A glycine marks this site: it follows two phenylalanines near the target's C-terminus and, having no side chain, leaves its backbone open to approach. The target is an AlpA family phage regulatory protein from Comamonadaceae, and the binder is an antibody Fv. Every structure and every verdict on binding here came from computation, not experiment.

Target: MAIVIVKKTAAPTQAVTPSQSKRTTGHAKPLPIDTSALLKPGRLKPGHLMTLFGISHSTLYARRATGLIPPPDLKEYGRPLWFTSTIAPFFGVKE

Starting design: VH: QVQLQESGPGLVAPSQSLSITCTVSGFSLSISAINWVRQPPGKGLEWLGMIYINGKTDYNSALKSRLSISKDNSKSQVFLKMNSLHTDDTARYYCARMIMRNLDYWGQGTTLTVSS VL: DIVLTQSPASLSASVGETVTITCRASGNIGYNLAWYQQKQGKSPQLLVYSASILADGVPSRFSGSGSGTQYSLKINSLQPEDFGSYYCQHGSTSSATFGGGTKLEIK

Predicted starting complex, target first:
């Protein structure tokens, strides 16, 4: 057995979990993004982090609570946002 | 499938320079950073440095004056250069892909022997 | 600059035993700690990242734990394929460092 990471941060829910439903449960959905978006200034929503890290909403929340994912840089209308500069170092971008 | 393969000179004399090429496939250098790591015979892993998606670099501070990392995205190649070689630079040299600050895929490595 | 100190440097164990390998950081690195396995003559492979998250395909008999400055890799019920060397690794925003390694040998 080779220990292989077969999942990328850009493949959040594709193969293993989401049965896509138009009905939302009130959680943010994954939003399309890849690491090239981290090359310039911008703001990231929870759905972008879900896609980049390859995780569900509940996992995102849990990792935020433990500090595995950095705290949001700001909130707008109660919604957490991260600067691309905060997330970029996780994905091989140097500011 | 993701692959990385190192190629280098094998044997080099002291005081000369090393050039090792990492050729990648199954992913793009425009979206993934590459790290270089070496391992002397019978010893542990030593991080050498990395090249970021945007071409910027960071190096092991102890070796920084002798190291240079560059890449050519269109050729899917990353280059490690090291000057002023010593016999202590004898090691297996690896390139590895970085994701979330971790090295998820490694090449099989290429051996460099520095001998007079 | 963070220094990682692994212990023990070497360890002998039998198939079926449980072993624990430790990694101590010279400063607080939170959860930013990975573990790699290297079998004799092979390249390293990622086992654990973020201190406790198993990489895809890693058997559940492996577990990582710890935060701050103290970290452990536990291998339950050793299998023949688990013998080799283990390295902890910390990656900062501008550097990375490896622990000195732990060689796990069959008794």
């Amino acid at each position: 057995m080779a220990i292989v990471i077969v999942k990328k941060t850009a493949a959040p829910t594709q193969a293993v979990t989401p049965s896509q439903s138009k009905r939302t449960t009130g959680h943010a959905k994954p939003l399309p993004i890849d690491t090239s978006a981290l090359l310039k200034p911008g703001r990231l929503k929870p759905g972008h982090l879900m896609t980049l890290f390859g995780i569900s909403h509940s996992t995102l929340y849990a990792r935020r609570a433990t500090g595995l994912i950095p705290p949001p840089d700001l909130k707008e209308y109660g919604r957490p946002l991260w600067f691309t500069s905060t997330i970029a170092p996780f994905f091989g971008v140097k500011e | 499938q993701v692959q990385l393969q190192e190629s280098g000179p094998g044997l080099v004399a002291p005081s000369q320079s090393l050039s090792i090429t990492c050729t990648v496939s199954g992913f793009s250098l425009s979206i993934s950073a590459i790290n270089w790591v070496r391992q002397p015979p019978g010893k542990g892993l030593e991080w050498l440095g990395m090249i970021y998606i945007n071409g910027k670099t960071d190096y092991n501070s102890a070796l920084k004056s002798r190291l240079s990392i560059s890449k050519d995205n269109s050729k899917s190649q990353v280059f490690l250069k090291m000057n002023s070689l010593h016999t202590d630079d004898t090691a297996r040299y690896y390139c590895a892909r970085m994701i979330m600050r971790n090295l998820d895929y490694w090449g099989q490595g290429t051996t460099l022997t520095v001998s007079s | 600059d963070i220094v990682l100190t692994q212990s023990p440097a070497s360890l002998s164990a039998s198939v079926g035993e449980t072993v624990t390998i430790t990694c101590r950081a010279s400063g607080n690195i939170g959860y930013n700690l990975a573990w790699y396995q290297q079998k004799q003559g092979k390249s390293p492979q990622l086992l654990v990242y973020s201190a406790s998250i198993l990489a895809d395909g890693v058997p559940s008999r492996f577990s990582g734990s710890g935060s701050g400055t103290q970290y452990s890799l536990k291998i339950n019920s050793l299998q023949p394929e688990d013998f080799g060397s283990y390295y902890c690794q910390h990656g900062s925003t501008s550097s990375a460092t490896f622990g000195g390694g732990t060689k796990l040998e069959i008794k």

Numbering runs sequentially along each chain, not by an antibody scheme. Binder residues are marked heavy or light, and unmarked residues are the target's. Each step modified the baseline, the best design up to that point.

## Step 1: Heavy 58 and light 49

Heavy Asp58 to Tyr came with light Tyr49 to Phe. The aspartate had formed a salt bridge with Lys94, while the light tyrosine grazed Arg63. The pair was a large predicted loss and was dropped. No reliable pose emerged. Losing the charge pairing was a plausible cause, though neither substitution was tested alone.

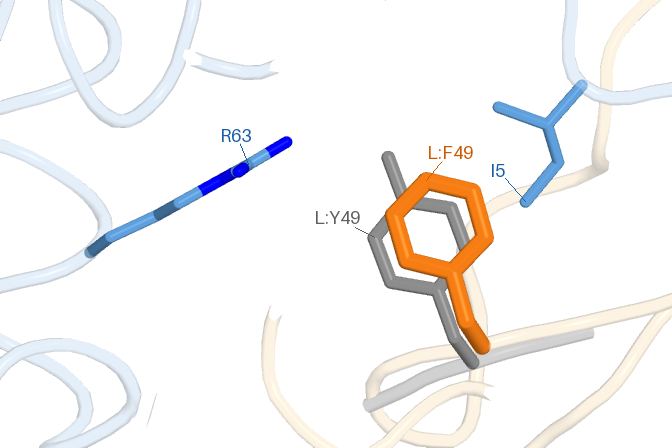
Light Tyr49 to Phe, overlaid on the earlier pose near Ile5 and Arg63, with the old side chain gray, the new orange and target residues blue. Throughout, dashed lines are the polar contacts of just the one model drawn; the text counts only contacts that most of the models share.

## Step 2: Heavy 56 and 102

Heavy Lys56 to Asp was paired with heavy Asn102 to Ser. The lysine had rested against Lys94 and hydrogen-bonded to the Glu95 backbone; the asparagine had no stable contact. This better predicted binder became the baseline. Heavy Asp56 only brushed Lys94, and heavy Asn54 lost its bond to that residue, but light Tyr31 and light Ile53 gained contacts. Removing a positive charge beside Lys94 may have helped.

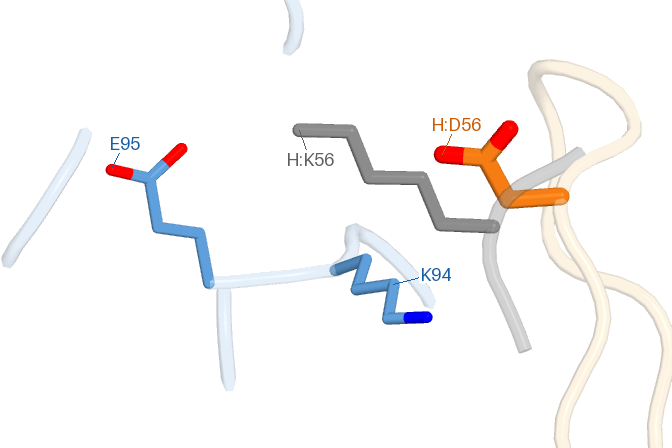
Heavy Lys56 to Asp, beside Lys94 and Glu95.

## Step 3: Heavy 30 and 53

Heavy Ser30 to Leu accompanied heavy Ile53 to Tyr. The serine had no lasting contact, whereas the isoleucine lay against Thr35, Leu39 and Val93 and shared a backbone hydrogen bond with Gly92. The pair was computed to be strongly unfavorable and was discarded. The complex could not be modelled confidently; perhaps the ring was too bulky.

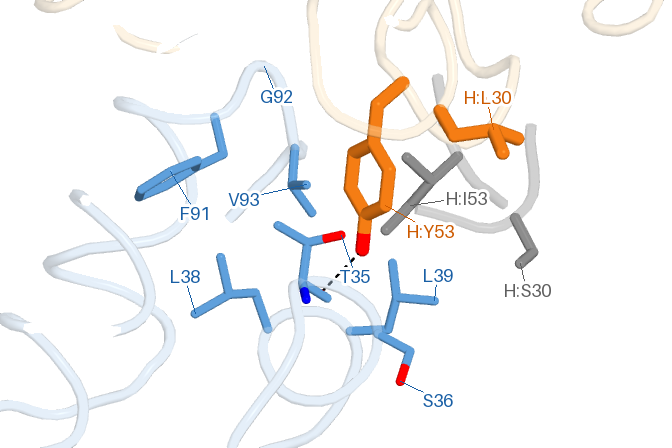
Heavy Ile53 to Tyr and heavy Ser30 to Leu, near Thr35, Leu39 and Val93.

## Step 4: Heavy 33 and 53

Heavy Ala33 to Gly removed a methyl group touching Gly92, while heavy Ile53 to Arg replaced the same nonpolar contact residue. A far poorer predicted binder resulted, so the baseline stood. Again no dependable pose formed. Arginine may have suited the greasy patch badly, or glycine may have loosened its loop.

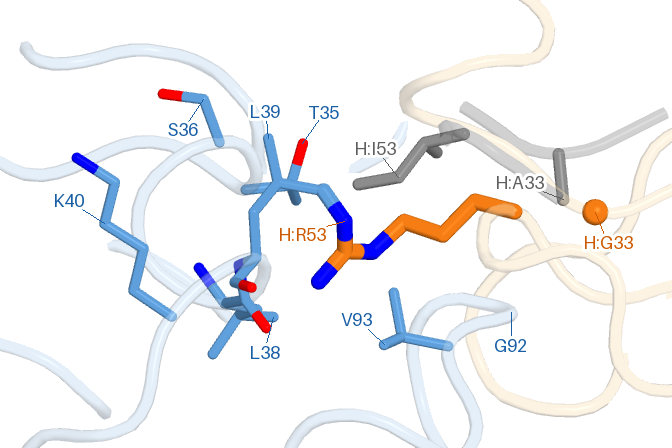
Heavy Ile53 to Arg and heavy Ala33 to Gly, near Thr35, Leu39 and Gly92.

## Step 5: Heavy 99

Heavy Ile99 to His changed a residue lying against Phe91. It was a predicted gain and was kept. The histidine held Phe91 and reached Pro12, heavy Met98 met Gly92, and heavy Arg101 engaged Phe90. A flat ring may have seated the loop better than a branched side chain.

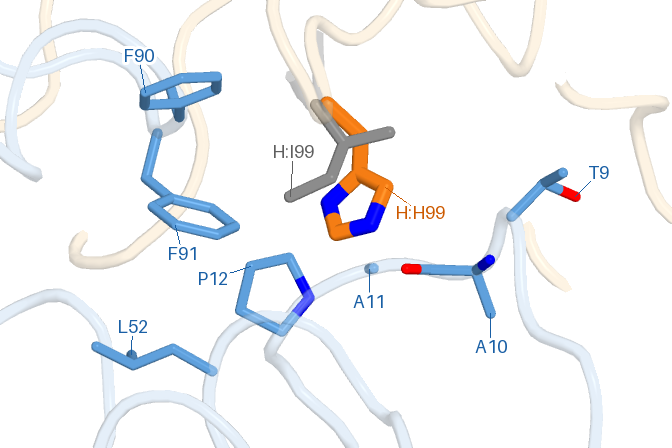
Heavy Ile99 to His, with Pro12, Phe90 and Phe91.

## Step 6: Heavy 101

Heavy Arg101 to Ser shortened a residue that leaned on Pro89 and Phe90. This was predicted to be harmful and was rejected. The backbone bond to Phe90 survived, but the packing vanished and the pose moved, suggesting that arginine's long stem supplied useful surface.

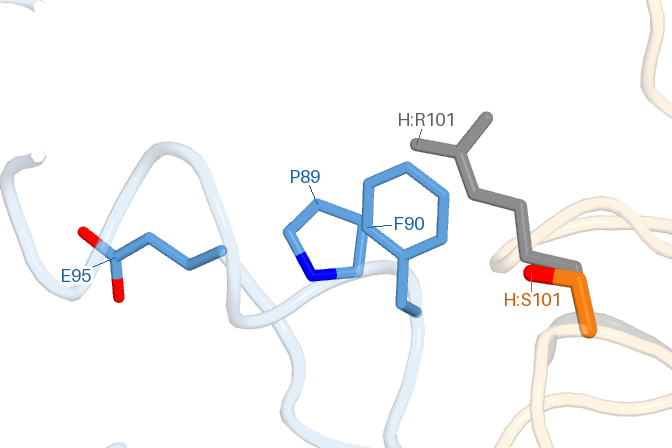
Heavy Arg101 to Ser, beside Pro89 and Phe90.

## Step 7: Heavy 52

Heavy Tyr52 to Thr removed a ring spanning Gly92, Val93 and Lys94. The substitution was expected to hurt, and tyrosine stayed. Threonine scarcely reached Gly92, and as the binder shifted, heavy Ala33, Ile53 and Leu100's predecessor, heavy Met100, each lost a contact. The ring probably braced its neighbors.

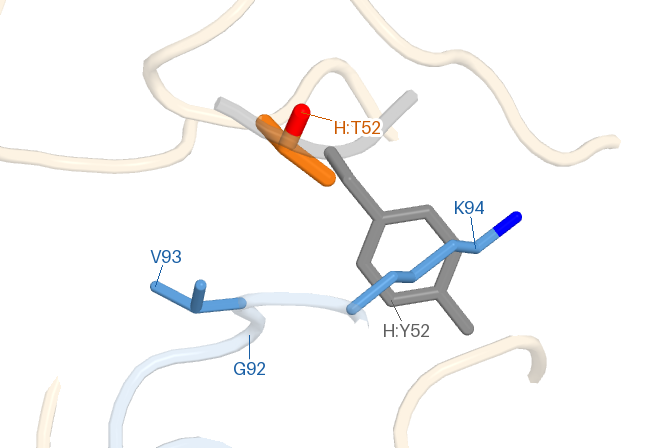
Heavy Tyr52 to Thr, along Gly92, Val93 and Lys94.

## Step 8: Heavy 33 and 97

Heavy Ala33 to Ser joined heavy Arg97 to Phe. The alanine had sat against Gly92, and the arginine had skimmed Ala10 and Ala11. The combination was a large predicted loss and was abandoned. Serine hardly met Gly92, and phenylalanine found no steady partner. In the altered pose, heavy Arg101 bonded to the Pro89 backbone, but packing on Phe90, Gly92 and Val93 thinned. Either substitution could have unsettled the loops.

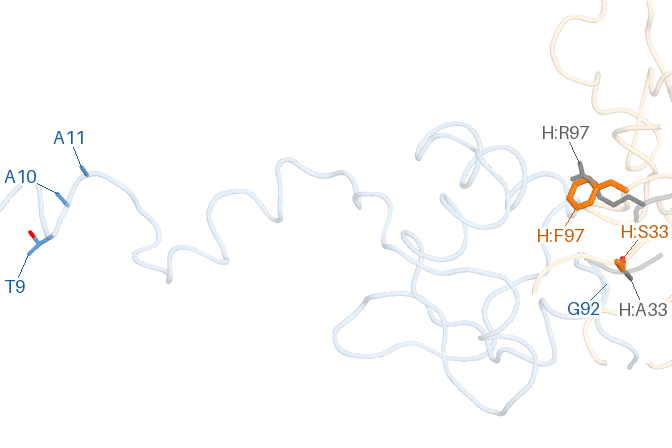
Heavy Arg97 to Phe and heavy Ala33 to Ser, with Ala10, Ala11 and Gly92.

## Step 9: Light 56

Light Asp56 to Leu replaced a residue that touched Lys7 and Lys8 and bonded to the latter's backbone. It was predicted to be harmless but no better, and was not kept. The pose shifted and leucine made no stable contact, so those N-terminal interactions were probably dispensable.

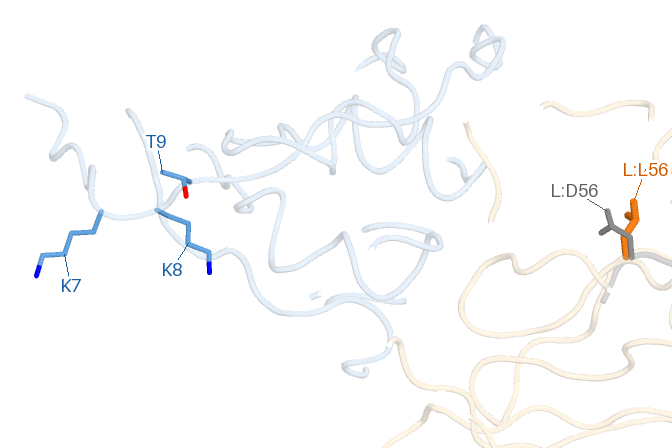
Light Asp56 to Leu, near Lys7 and Lys8.

## Step 10: Light 31 and 53

Light Tyr31 to Glu came with light Ile53 to Arg. The tyrosine had covered Gly67 and Leu68 and bonded to the Thr66 backbone; the isoleucine had lain against Arg63. This much poorer predicted binder was set aside. It had no trustworthy pose. Glutamate may have sacrificed nonpolar packing, and arginine may have repelled Arg63.

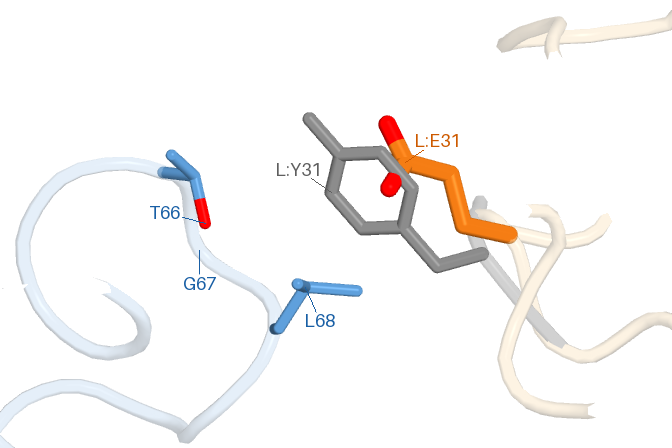
Light Tyr31 to Glu, overlaid on the earlier pose beside Thr66, Gly67 and Leu68.

## Step 11: Heavy 98

Heavy Met98 to Phe altered a residue touching Gly92. It was computed to be favorable and entered the baseline. The ring contacted both Phe91 and Gly92, although heavy Ile53 left Val93 as the pose adjusted. An aromatic face likely suited the exposed glycine backbone and neighboring ring.

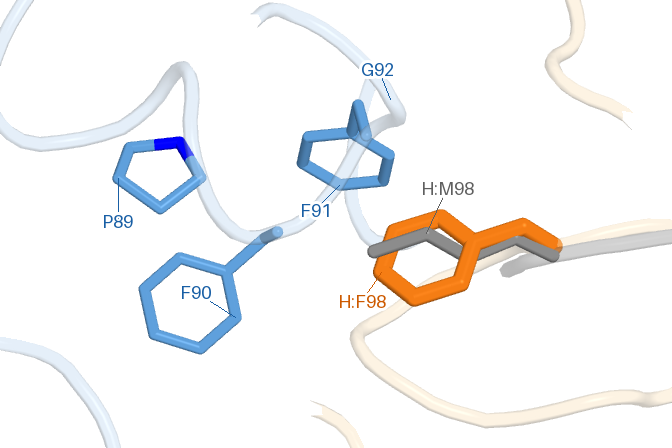
Heavy Met98 to Phe, with Phe91 and Gly92.

## Step 12: Heavy 50 and 100

Heavy Met50 to Asn was combined with heavy Met100 to Leu. The first methionine had grazed Gly92; the second had nestled against Phe53 and Phe91, its backbone bonded to Phe90. Together the substitutions were expected to help, and both were retained. Leucine preserved those contacts, asparagine made no steady ones, and heavy Tyr52 lost Gly92. The contacts did not explain the gain.

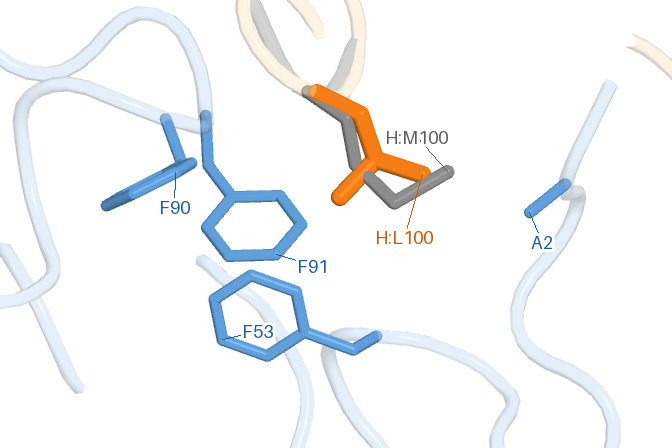
Heavy Met100 to Leu, among Phe53, Phe90 and Phe91.

## Step 13: Heavy 31 and light 93

Heavy Ile31 to Leu accompanied light Thr93 to Lys. The isoleucine had touched Asp34, with a backbone bond to Thr35; the threonine had brushed Pro89 and Gly92. The pair was computed to be neutral, leaving the baseline unchanged. Leucine kept its predecessor's contacts and added Ser36, heavy Tyr52 regained Gly92, and lysine found no partner. Small effects may have cancelled.

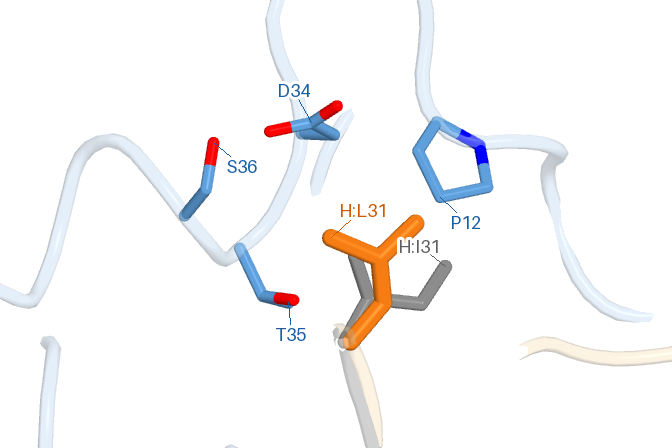
Heavy Ile31 to Leu near Asp34, Thr35 and Ser36, with the old binder overlaid on the new pose.

## Step 14: Heavy 99

Heavy His99 to Ile restored the original residue at a position touching Phe91. The reversal was a predicted loss, so histidine remained. Isoleucine still met Phe91, but the pose changed. As in step 5, the ring's advantage may have lain in positioning the loop.

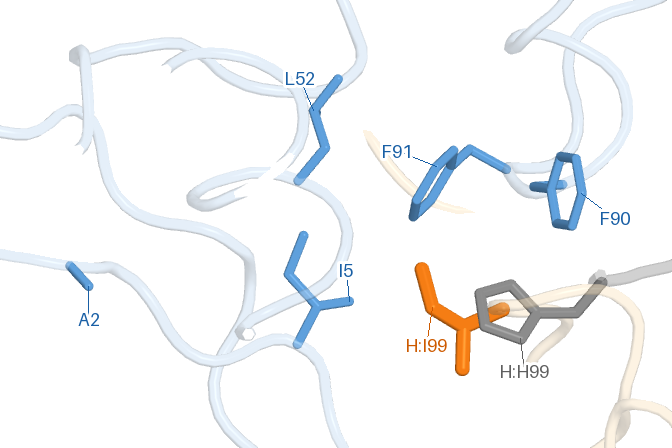
Heavy His99 to Ile, near Leu52, Phe90 and Phe91.

## Step 15: Light 31 and 53

Light Tyr31 to Phe was paired with light Ile53 to Leu. The tyrosine had contacted Thr66 through Leu68, and the isoleucine Arg63 and Leu68. Predicted binding was essentially unchanged, and neither was adopted. Despite a shifted pose, the packing persisted while the Thr66 hydrogen bond disappeared, suggesting the hydroxyl was expendable.

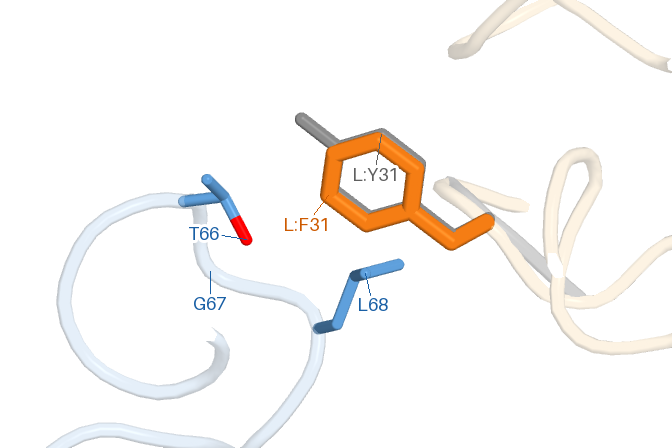
Light Tyr31 to Phe beside Thr66, Gly67 and Leu68, with the old binder overlaid on the new pose.

## The resulting design

The best design came from step 12 and was a far better predicted binder than the start, with a confidently modelled interface. It carried heavy Asn50, Asp56, Phe98, His99, Leu100 and Ser102.

Final design: VH: QVQLQESGPGLVAPSQSLSITCTVSGFSLSISAINWVRQPPGKGLEWLGNIYINGDTDYNSALKSRLSISKDNSKSQVFLKMNSLHTDDTARYYCARFHLRSLDYWGQGTTLTVSS VL: DIVLTQSPASLSASVGETVTITCRASGNIGYNLAWYQQKQGKSPQLLVYSASILADGVPSRFSGSGSGTQYSLKINSLQPEDFGSYYCQHGSTSSATFGGGTKLEIK

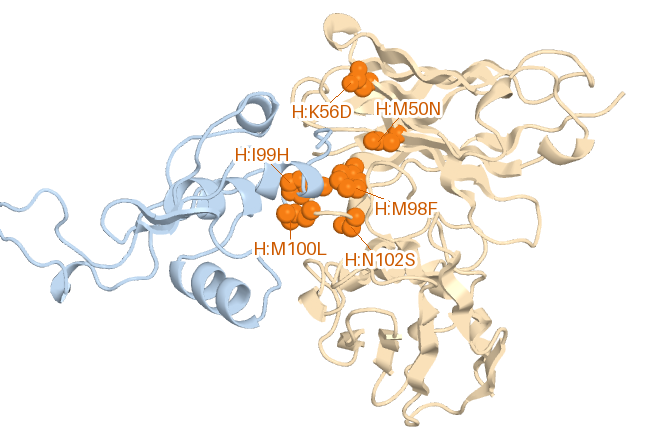
The final complex, with the target pale blue, the binder pale orange and changed side chains as orange spheres.

## What the target wants

The predictions favor close coverage of Pro89 through Lys94. That means rings at heavy 52, 98 and 99, a nonpolar side chain at heavy 100 against Phe53 and Phe91, and a long one at heavy 101 over Pro89 and Phe90. Backbone bonds to Thr35, Phe90 and Gly92 accompany this packing.

Evidence from paired substitutions is less certain, but it favors aspartates at heavy 56 and 58 near Lys94, alanine at heavy 33, isoleucine at heavy 53, an aromatic at light 31 and an aliphatic residue at light 53. The predictions argue against shortening heavy 52 or 101 and, more tentatively, against enlarging heavy 53, breaking the Lys94 salt bridge, or placing charges at light 31 and 53.